Design review: an antibody Fv against a molybdopterin synthase sulfur carrier subunit

The target is the molybdopterin synthase sulfur carrier subunit from Reinekea: MNTITVKFFARLREQSGVDAMDLEIGDMTKLSELIAQLQDQHQDWTILQQKNLMAAVNHSMITDDCLLAAGDEVALFPPVTGG

The starting Fv, with heavy (HC) and light (LC) chains each numbered sequentially: VH: QVQLPESGPRLVKPSETLSLTCSVSGESVTNSNNVWTWIRQHPGKGLEWIGNIRHDGSTNYSPSLKTRLTISIDTSKNQFYLRLNSATAADTAVYYCARFNTNLGVTSTSHYGMDVWGQGTTVTVSS VL: DIVMTQSPLSLPVTPGEPASISCRSSQSIEYLFGVLYLDWYLQKPGQSPQLLIYLGSNRASGVPDRFSGSGSGTYFTLKISRVEAEDVGVYYCMQRFETPWTFGQGTKVEIK

The two are predicted to dock like this:
């Protein structure tokens, strides 16, 4: 019964064809597990597979794993291309 | 309860095609959360991943078997299949089908990963 | 292909004692945010494999809390805090960071 919203930005939004999706997660679900699920379900979203994917939870950029809670918003960004 | 019995001939002659069926009960093979998987285990040895198929028909094959291997799905029968052409004695093994569940919703009967396995079927390739 | 190497290959244990199994990968199987693409399976005598641990450290439902997984990068460990008779069998680590998915050689745990 824990529903979260995943938002996709930039080229990841274009590649996925959606701006956002709602996902059901179990209790004690971590961001790392959510990312694993999306990668396992969407092998054709190659931007999601990149080594420098960025994420924010509730508008705060994060670099480490964290627990997710019902109503959380997870934003996924493709890597920024350096010059 | 989800069950994945394997079936097919127990004896296959060299050069013939090894063909196995995994019959899925308790859920649909079209469930997009699942990756349908074949694993084998040679006599006295460990586990070897053969390949998998997704609900949309896309496949991944072990490189060592790829040239001889076909995995397919039949949604009307709720089954998926393994075909391995040009069988040799080296293909003698216990063959398992397994469900790789990609849904994070953990229950008493489902878990993220290869959470349901068939009982296994022994296939011998011999003259 | 990513090679998974388990140690030890044979592990005789006394009931009630701890046990530890290690697994090494030939390259990192860790993704960003700590995603560790490593699962552990137990194959009890005469049975099909069963999932124990997914994504490095998460116990599958019904797996006793005496089982724990840990590790990062290329080195991973499964620990059994107090071995029981029902824990005998062959334990496999498996990576699914990339295809082909590959298993370690297995660690046979048996009562001595």
């Amino acid at each position: 019964m824990n529903t979260i919203t995943v938002k996709f930005f930039a080229r990841l939004r274009e590649q996925s064809g959606v701006d956002a999706m709602d996902l059901e997660i179990g209790d004690m679900t971590k961001l790392s597990e959510l990312i694993a699920q999306l990668q396992d379900q969407h092998q054709d979203w190659t931007i999601l597979q990149q080594k420098n994917l960025m994420a924010a939870v509730n508008h705060s950029m994060i670099t480490d794993d964290c627990l997710l809670a019902a109503g959380d918003e997870v934003a996924l960004f493709p890597p920024v291309t350096g010059g | 309860q989800v069950q994945l019995p394997e079936s097919g001939p127990r004896l296959v002659k060299p050069s013939e095609t090894l063909s196995l069926t995994c019959s899925v009960s308790g859920e649909s093979v079209t469930n997009s959360n699942n990756v349908w998987t074949w694993i084998r285990q040679h006599p006295g040895k460990g586990l070897e991943w053969i390949g998998n198929i997704r609900h949309d028909g896309s496949t991944n094959y072990s490189p060592s078997l790829k040239t001889r291997l076909t995995i397919s799905i039949d949604t009307s029968k709720n089954q998926f299949y393994l075909r391995l052409n040009s069988a040799t004695a080296a293909d003698t093994a216990v063959y398992y089908c397994a469900r790789f569940n990609t849904n994070l919703g953990v229950t008493s009967t489902s878990h993220y990963g290869m959470d349901v396995w068939g009982q296994g079927t022994t296939v011998t390739v011999s003259s | 292909d990513i090679v998974m190497t388990q140690s030890p290959l044979s592990l005789p244990v006394t009931p009630g004692e701890p046990a530890s199994i290690s697994c090494r990968s030939s390259q990192s199987i860790e993704y960003l945010f700590g995603v560790l693409y490593l699962d552990w399976y137990l194959q009890k005598p005469g049975q099909s494999p069963q999932l124990l641990i997914y994504l490095g450290s998460n116990r599958a439902s019904g797996v006793p809390d005496r089982f724990s997984g840990s590790g990062s990068g290329t080195y991973f460990t499964l620990k059994i805090s107090r071995v029981e008779a029902e824990d005998v069998g062959v334990y496999y680590c498996m990576q699914r960071f990339e295809t082909p998915w590959t298993f370690g050689q297995g660690t046979k745990v048996e009562i001595k």

All structures and binding effects described here come from computation rather than measurement.

The first design carries HC S110T in CDR-H3, and its predicted affinity exceeds that of the starting Fv. Neither serine nor threonine keeps a contact with the target here, so the effect is probably indirect. Elsewhere, HC Gly105 gains a backbone hydrogen bond with target Glu24, LC Tyr54 bonds to target Glu33, and LC Asn58 switches from Glu33 to target Lys30. This design becomes the incumbent.

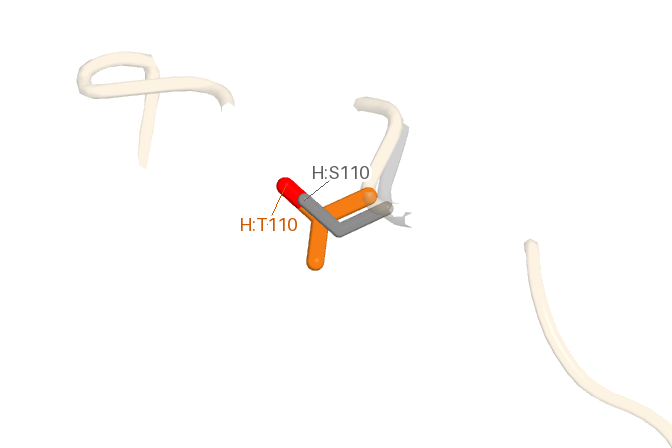
HC S110T has no target residue near enough to draw; close-ups show the old side chain in gray, the new in orange and target residues in blue. Throughout, dashed lines are the polar contacts of just the one model drawn; the discussion ignores those that don't recur across predictions.

With HC N33D in CDR-H1, predicted affinity goes down. The asparagine hydrogen-bonds to target Gln41, whereas the aspartate only grazes it, perhaps because a carboxylate cannot donate a hydrogen bond as an amide can. The bond between HC Gly105 and target Glu24 also disappears. The incumbent stays.

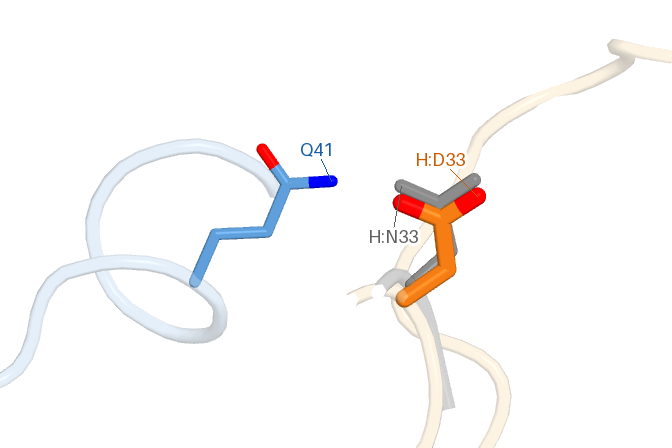
HC N33D is shown with target Gln41.

The design combining LC Y31H and L32T in CDR-L1 is predicted to perform far worse than the incumbent. LC Tyr31 lies against target Ile35, Gln39, Gln50 and Leu53 and bonds to the backbone of Leu48 and Gln50, while LC Leu32 covers target Lys51, Asn52 and Leu53. The variant has no reliable bound structure. Smaller, more polar side chains may fail to cover this patch, but the two effects cannot be separated.

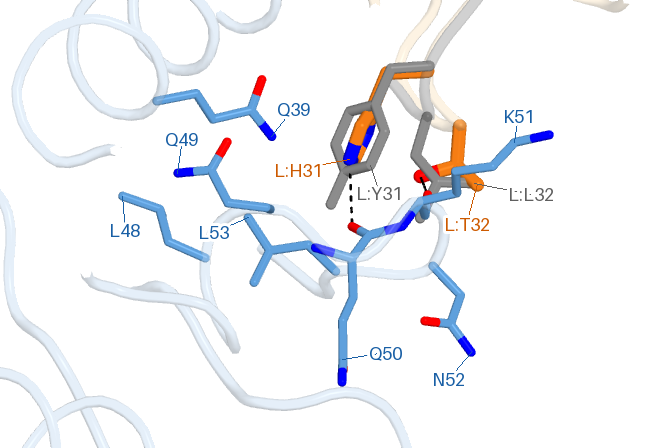
LC Y31H and L32T are shown with target Gln39 and the stretch from Leu48 to Leu53.

The computed affinity conferred by LC A60F in CDR-L2 trails that of the incumbent by a wide margin. The alanine has no lasting contact with the target, and the variant cannot be placed with confidence, so the contacts do not explain the loss.

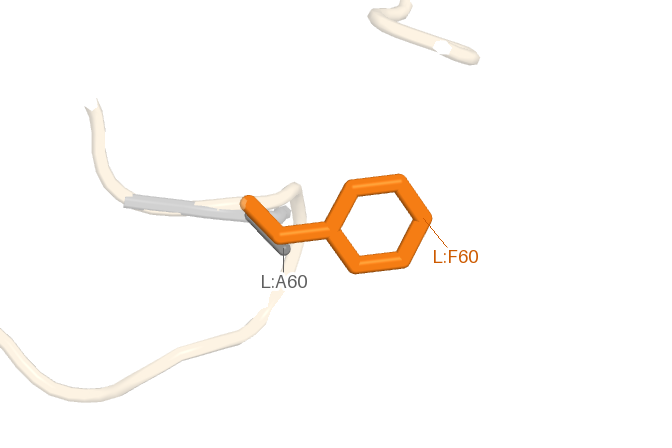
LC A60F is laid onto the earlier pose, with no target residue near enough to draw.

For HC R54Q together with LC F33A, L55I and S57P, predicted affinity falls sharply. In the incumbent, HC Arg54 in CDR-H2 bonds to the backbone of target Asp40, and LC Phe33 in CDR-L1 nestles among target Leu31, Ile35, Leu53, Met54, Ala55, Ile62 and Thr63. In CDR-L2, LC Leu55 rests on target Glu33 and Ala36, and LC Ser57 bonds to target Lys30. The variant's binding mode is uncertain. Taking a ring out of a largely hydrophobic patch is a plausible cause, though any of the mutations could contribute.

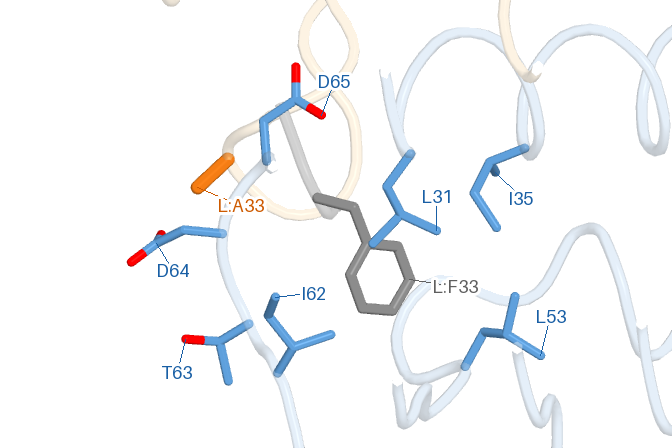
LC F33A is laid onto the earlier pose, with target residues including Leu31, Ile35, Leu53 and Ile62.

Pairing HC N33D with LC L32R gives a design that is modelled to perform better than the incumbent. LC Arg32 keeps the leucine's contact with target Asn52 and trades packing on Lys51 and Leu53 for a hydrogen bond to the Leu53 backbone. HC Asp33 again forfeits the bond to target Gln41, and HC Thr102, Gly105 and Tyr112 lose bonds to target Gln41, Glu24 and Ala36. Since N33D alone was unfavorable, the arginine is the likelier source of the gain, its long polar side chain suiting an exposed loop. Both mutations are carried forward.

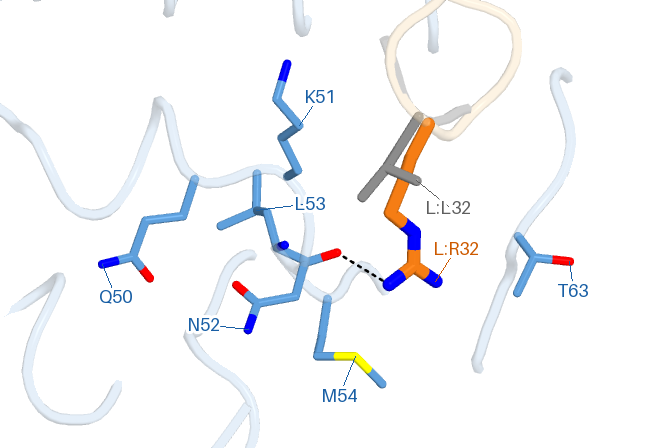
LC L32R is shown with target Gln50 through Met54 and Thr63.

The affinity expected from LC F33G lies far below that of the incumbent. Glycine removes the whole side chain that sits among target Leu31, Ile35, Leu53 and Ile62, and no dependable complex emerges. This isolates LC Phe33 as important, most likely because its ring buries hydrophobic surface, although glycine may also loosen the loop.

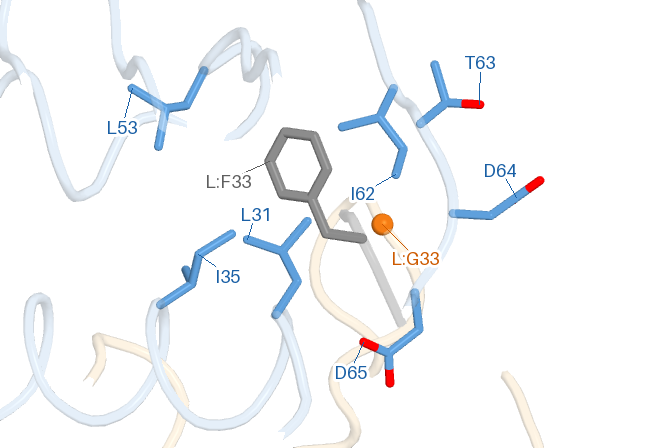
LC F33G is laid onto the earlier pose, near target Leu31, Ile35, Leu53 and Ile62 through Asp65.

Predicted affinity for HC T107V in CDR-H3 goes up. Valine keeps the branched shape of threonine while replacing its hydroxyl with a methyl group. Neither residue holds a steady contact with the target, which leaves the gain unexplained. The mutation joins the incumbent.

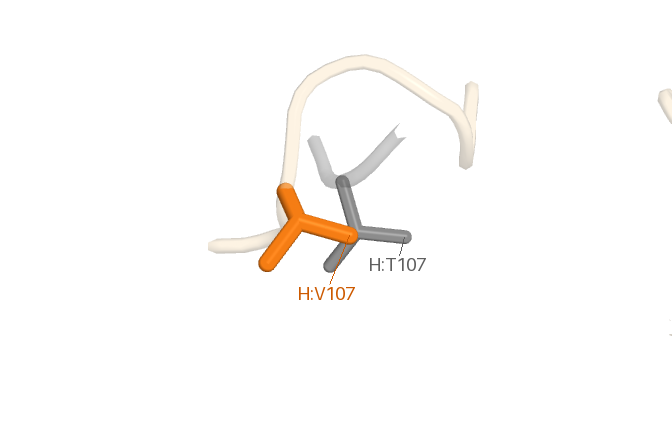
HC T107V is shown with no target residue in drawing range.

A design with HC L104V and G105V in CDR-H3 and LC V35I and Y37K in CDR-L1 is predicted to outperform the incumbent. HC Val104 preserves the leucine's contacts with target Glu33 and Gln37. Where glycine only brushed the surface, HC Val105 packs against target Ile25, Thr29, Glu33, Leu34 and Gln37, and its backbone bonds to Gly26, Thr29 and Gln37.

LC Lys37 retains the tyrosine's contacts with target Ala36 and Gln39 and adds a salt bridge to Asp40. LC Ile35 stays on target Ser32 and Ile35 but leaves Ala36, while LC Tyr31 shifts toward target Gln49 and Lys51 and LC Arg32 loses its bond to target Leu53. The new CDR-H3 packing and the charge pair are both plausible contributors, but neither is isolated. All four mutations are kept.

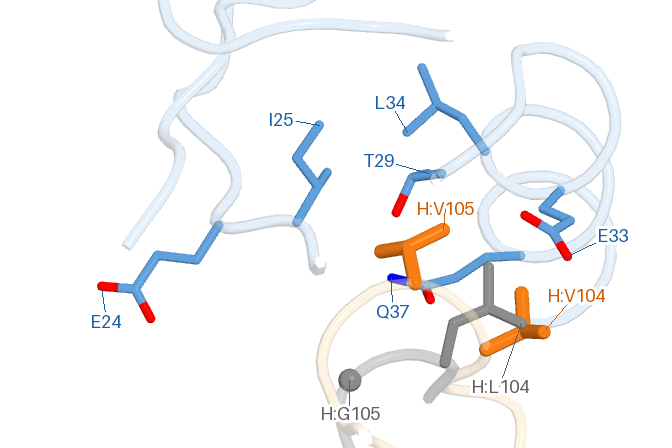
HC G105V and L104V are shown with target Glu24, Ile25, Thr29, Glu33, Leu34 and Gln37, the old binder laid onto the new pose.

The modelled affinity conferred by HC T102V with the LC reversions R32L, I35V and K37Y trails that of the incumbent. HC Val102 in CDR-H3 still lies on target Asp40 and Gln41 but lacks the threonine's hydrogen bond to Gln41. LC Tyr37 gives up the Asp40 salt bridge, and LC Leu32 lacks the arginine's backbone bond with target Lys51. LC Leu32 and Val35 recover some packing, apparently too little to offset the lost polar contacts. The incumbent stands.

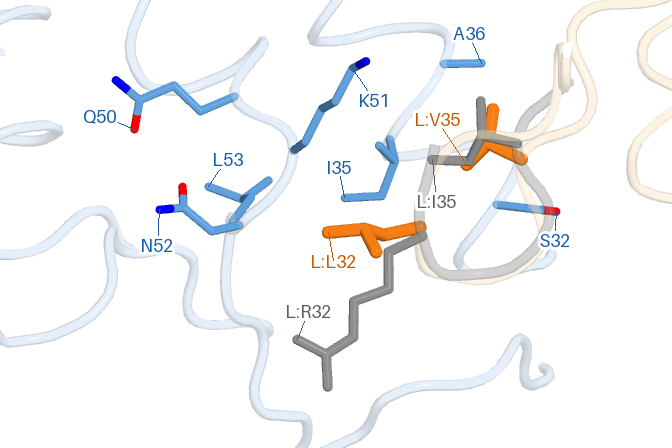
LC R32L and I35V are shown with target Ser32, Ile35, Ala36 and Gln50 through Leu53.

With LC Y31I, predicted affinity drops steeply. The tyrosine spans target Gln39, Gln49, Gln50 and Lys51, whereas isoleucine reaches only Lys51. HC Arg54 and Asn60 also lose their hydrogen bonds to target Gln43. A long, flat ring seems to bridge the target's helix and neighboring loop in a way that a short, branched side chain cannot.

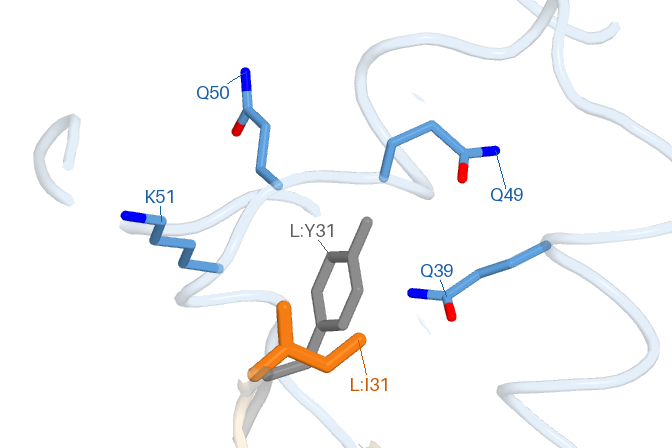
LC Y31I is shown with target Gln39, Gln49, Gln50 and Lys51.

The combination of HC T102K with LC S28G, F33R and I35P is computed to perform much worse than the incumbent. It yields no trustworthy pose, so only the old contacts offer clues. Arginine brings charge to the hydrophobic site of LC Phe33, lysine replaces a threonine bonded to target Gln41, and proline and glycine may reshape CDR-L1. No single mutation can be blamed.

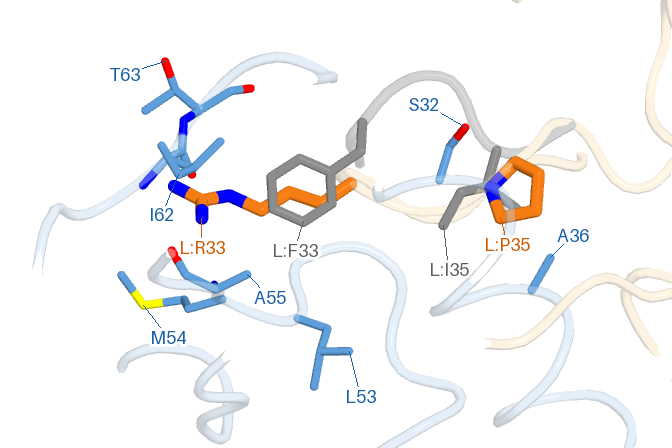
LC F33R and I35P are laid onto the earlier pose, with target residues including Ser32, Ala36, Leu53 and Ile62.

The predicted affinity conferred by HC Y112N with LC S28D, Y31L and F33R falls far short of the incumbent's. These mutations remove the rings of LC Tyr31 and Phe33, along with the CDR-H3 tyrosine that bonds to target Asp40, and the variant's placement is unresolved. The result agrees with the single mutations at LC 31 and 33, and says little about S28D or Y112N individually.

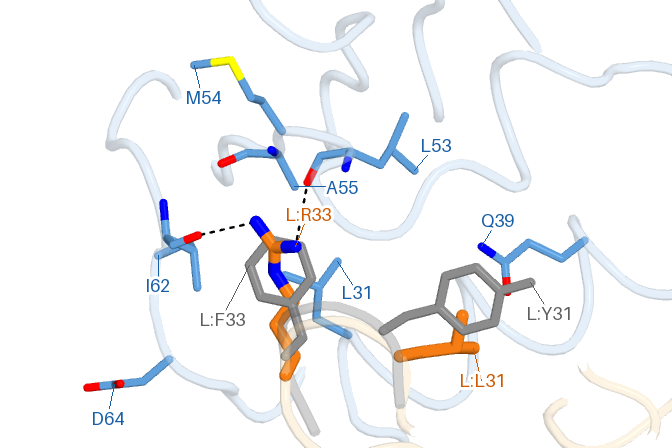
LC F33R and Y31L are shown with target residues including Leu31, Gln39, Leu53 and Ile62.

For HC V105I with LC S28D, predicted affinity rises. HC Ile105 keeps the valine's backbone bonds and most of its packing, reaching target Leu23 in place of Ile25. In CDR-L1, where serine hardly met target Lys51, LC Asp28 forms a salt bridge and a backbone hydrogen bond with it. The LC Glu30 backbone also bonds to that lysine, and HC Val106 settles against target Glu24. Either the longer hydrophobic side chain or the complementary charge could account for the gain, and both pass into the incumbent.

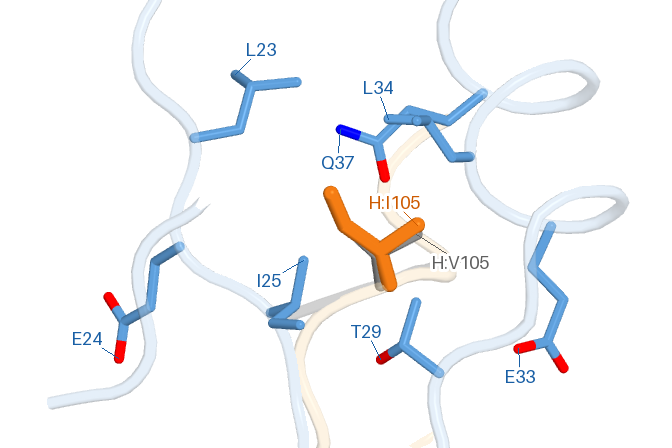
HC V105I is shown with target Leu23, Glu24, Ile25, Thr29, Glu33, Leu34 and Gln37.

The design with HC V106T and V107A is expected to perform on par with the incumbent. HC Thr106 loosens the valine's contact with target Glu24, and HC 107 only skims target Gly26 with either side chain. These CDR-H3 positions appear peripheral and tolerate this pair of changes, which is not adopted.

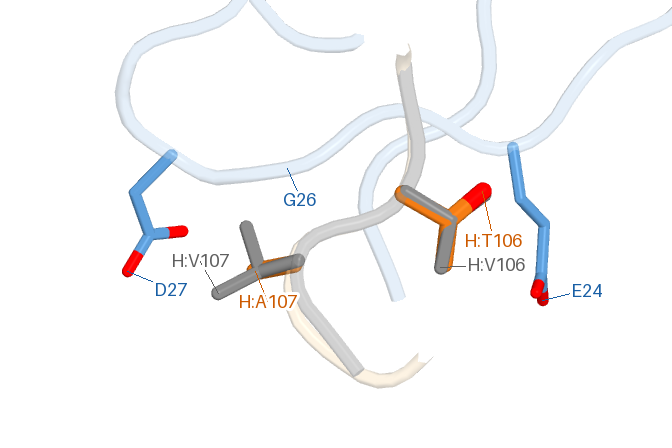
HC V106T and V107A are shown with target Glu24, Gly26 and Asp27.

The computed affinity conferred by LC F33V and I35R lags far behind the incumbent's. LC Val33 makes only glancing contact with target Leu31, Ser32 and Ile35 and no longer reaches Ala55 or Ile62. LC Arg35 keeps target Ser32 but loses target Ile35, and the backbone bonds from LC Asp28 and Glu30 to target Lys51 vanish. Valine may be too small for this site despite being hydrophobic, though the arginine may share responsibility.

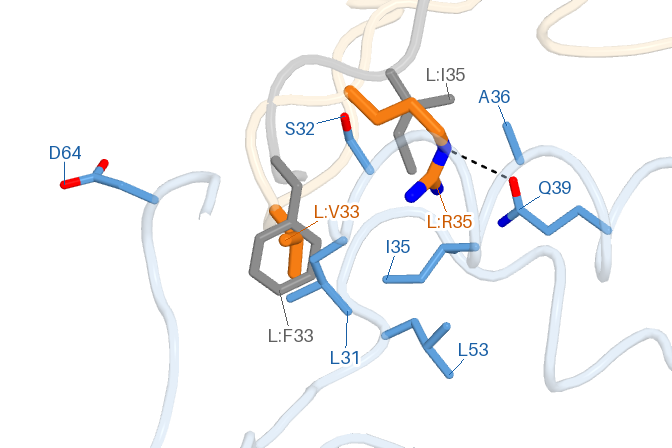
LC F33V and I35R are shown with target residues including Leu31, Ser32, Ile35 and Ala36.

With HC F100D in CDR-H3 and LC T99N in CDR-L3, predicted affinity goes down a long way. HC Phe100 rests against target Asp40 and LC Thr99 lightly touches target Gln43, but neither replacement holds a contact. HC Arg54 also loses its bonds to both target residues. Repulsion between the new carboxylate and Asp40 is a reasonable inference, although F100D is not tested alone.

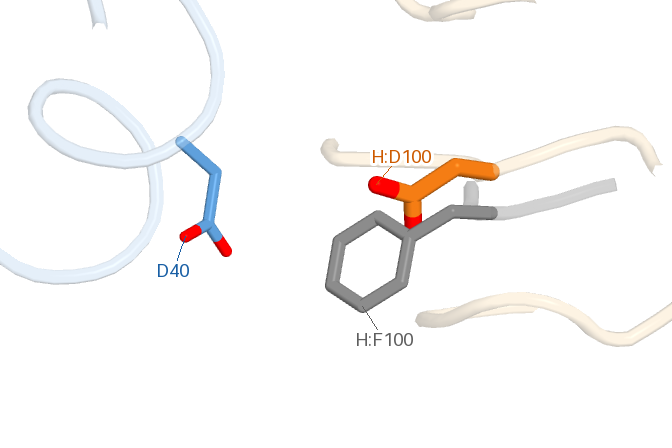
HC F100D is shown with target Asp40.

The LC I35V design is predicted to perform about as well as the incumbent. Valine keeps the contacts with target Ser32 and Ile35 and adds Ala36, so either branched side chain appears to fit. This suggests that the earlier loss in the design containing I35V came from its other mutations. The incumbent keeps isoleucine.

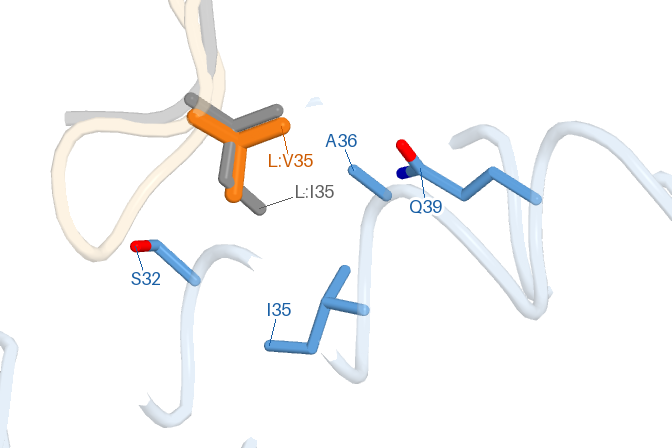
LC I35V is shown with target Ser32, Ile35, Ala36 and Gln39.

The best design overall carries HC N33D, L104V, G105I, T107V and S110T with LC S28D, L32R, V35I and Y37K. Its interface is modelled with confidence, and it is predicted to bind far better than the starting Fv.

Its sequence is: VH: QVQLPESGPRLVKPSETLSLTCSVSGESVTNSDNVWTWIRQHPGKGLEWIGNIRHDGSTNYSPSLKTRLTISIDTSKNQFYLRLNSATAADTAVYYCARFNTNVIVVSTTHYGMDVWGQGTTVTVSS VL: DIVMTQSPLSLPVTPGEPASISCRSSQDIEYRFGILKLDWYLQKPGQSPQLLIYLGSNRASGVPDRFSGSGSGTYFTLKISRVEAEDVGVYYCMQRFETPWTFGQGTKVEIK

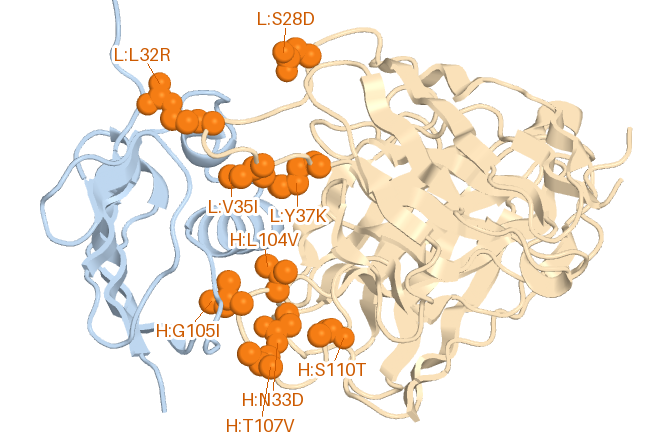
The final complex shows the target in pale blue, the binder in pale orange and side chains that differ from the start as orange spheres.

The predictions favor a binder that keeps two aromatic anchors in CDR-L1: LC Phe33 on the hydrophobic patch around target Leu31, Ile35, Ala55 and Ile62, and LC Tyr31 between target Gln39 and the Gln49 to Lys51 stretch. Single mutations support both. With less certainty, because they arrived in combinations, the predictions also favor a branched hydrophobic residue at HC 105 against target Thr29 and Leu34, aspartate at LC 28 facing target Lys51, arginine at LC 32 beside target Asn52, and lysine at LC 37 facing target Asp40.

That target aspartate is the center of the modelled polar interface, also engaged by LC Arg96 and HC Arg54, Phe100, Thr102 and Tyr112, so these residues are worth preserving. LC 35 accepts valine or isoleucine, and HC 106 and 107 allow some latitude. The predictions disfavor shrinking either aromatic anchor and placing phenylalanine at LC 60. On the evidence of combined mutations, they also argue against arginine at LC 33, arginine or proline at LC 35, and an acidic side chain at HC 100 next to target Asp40.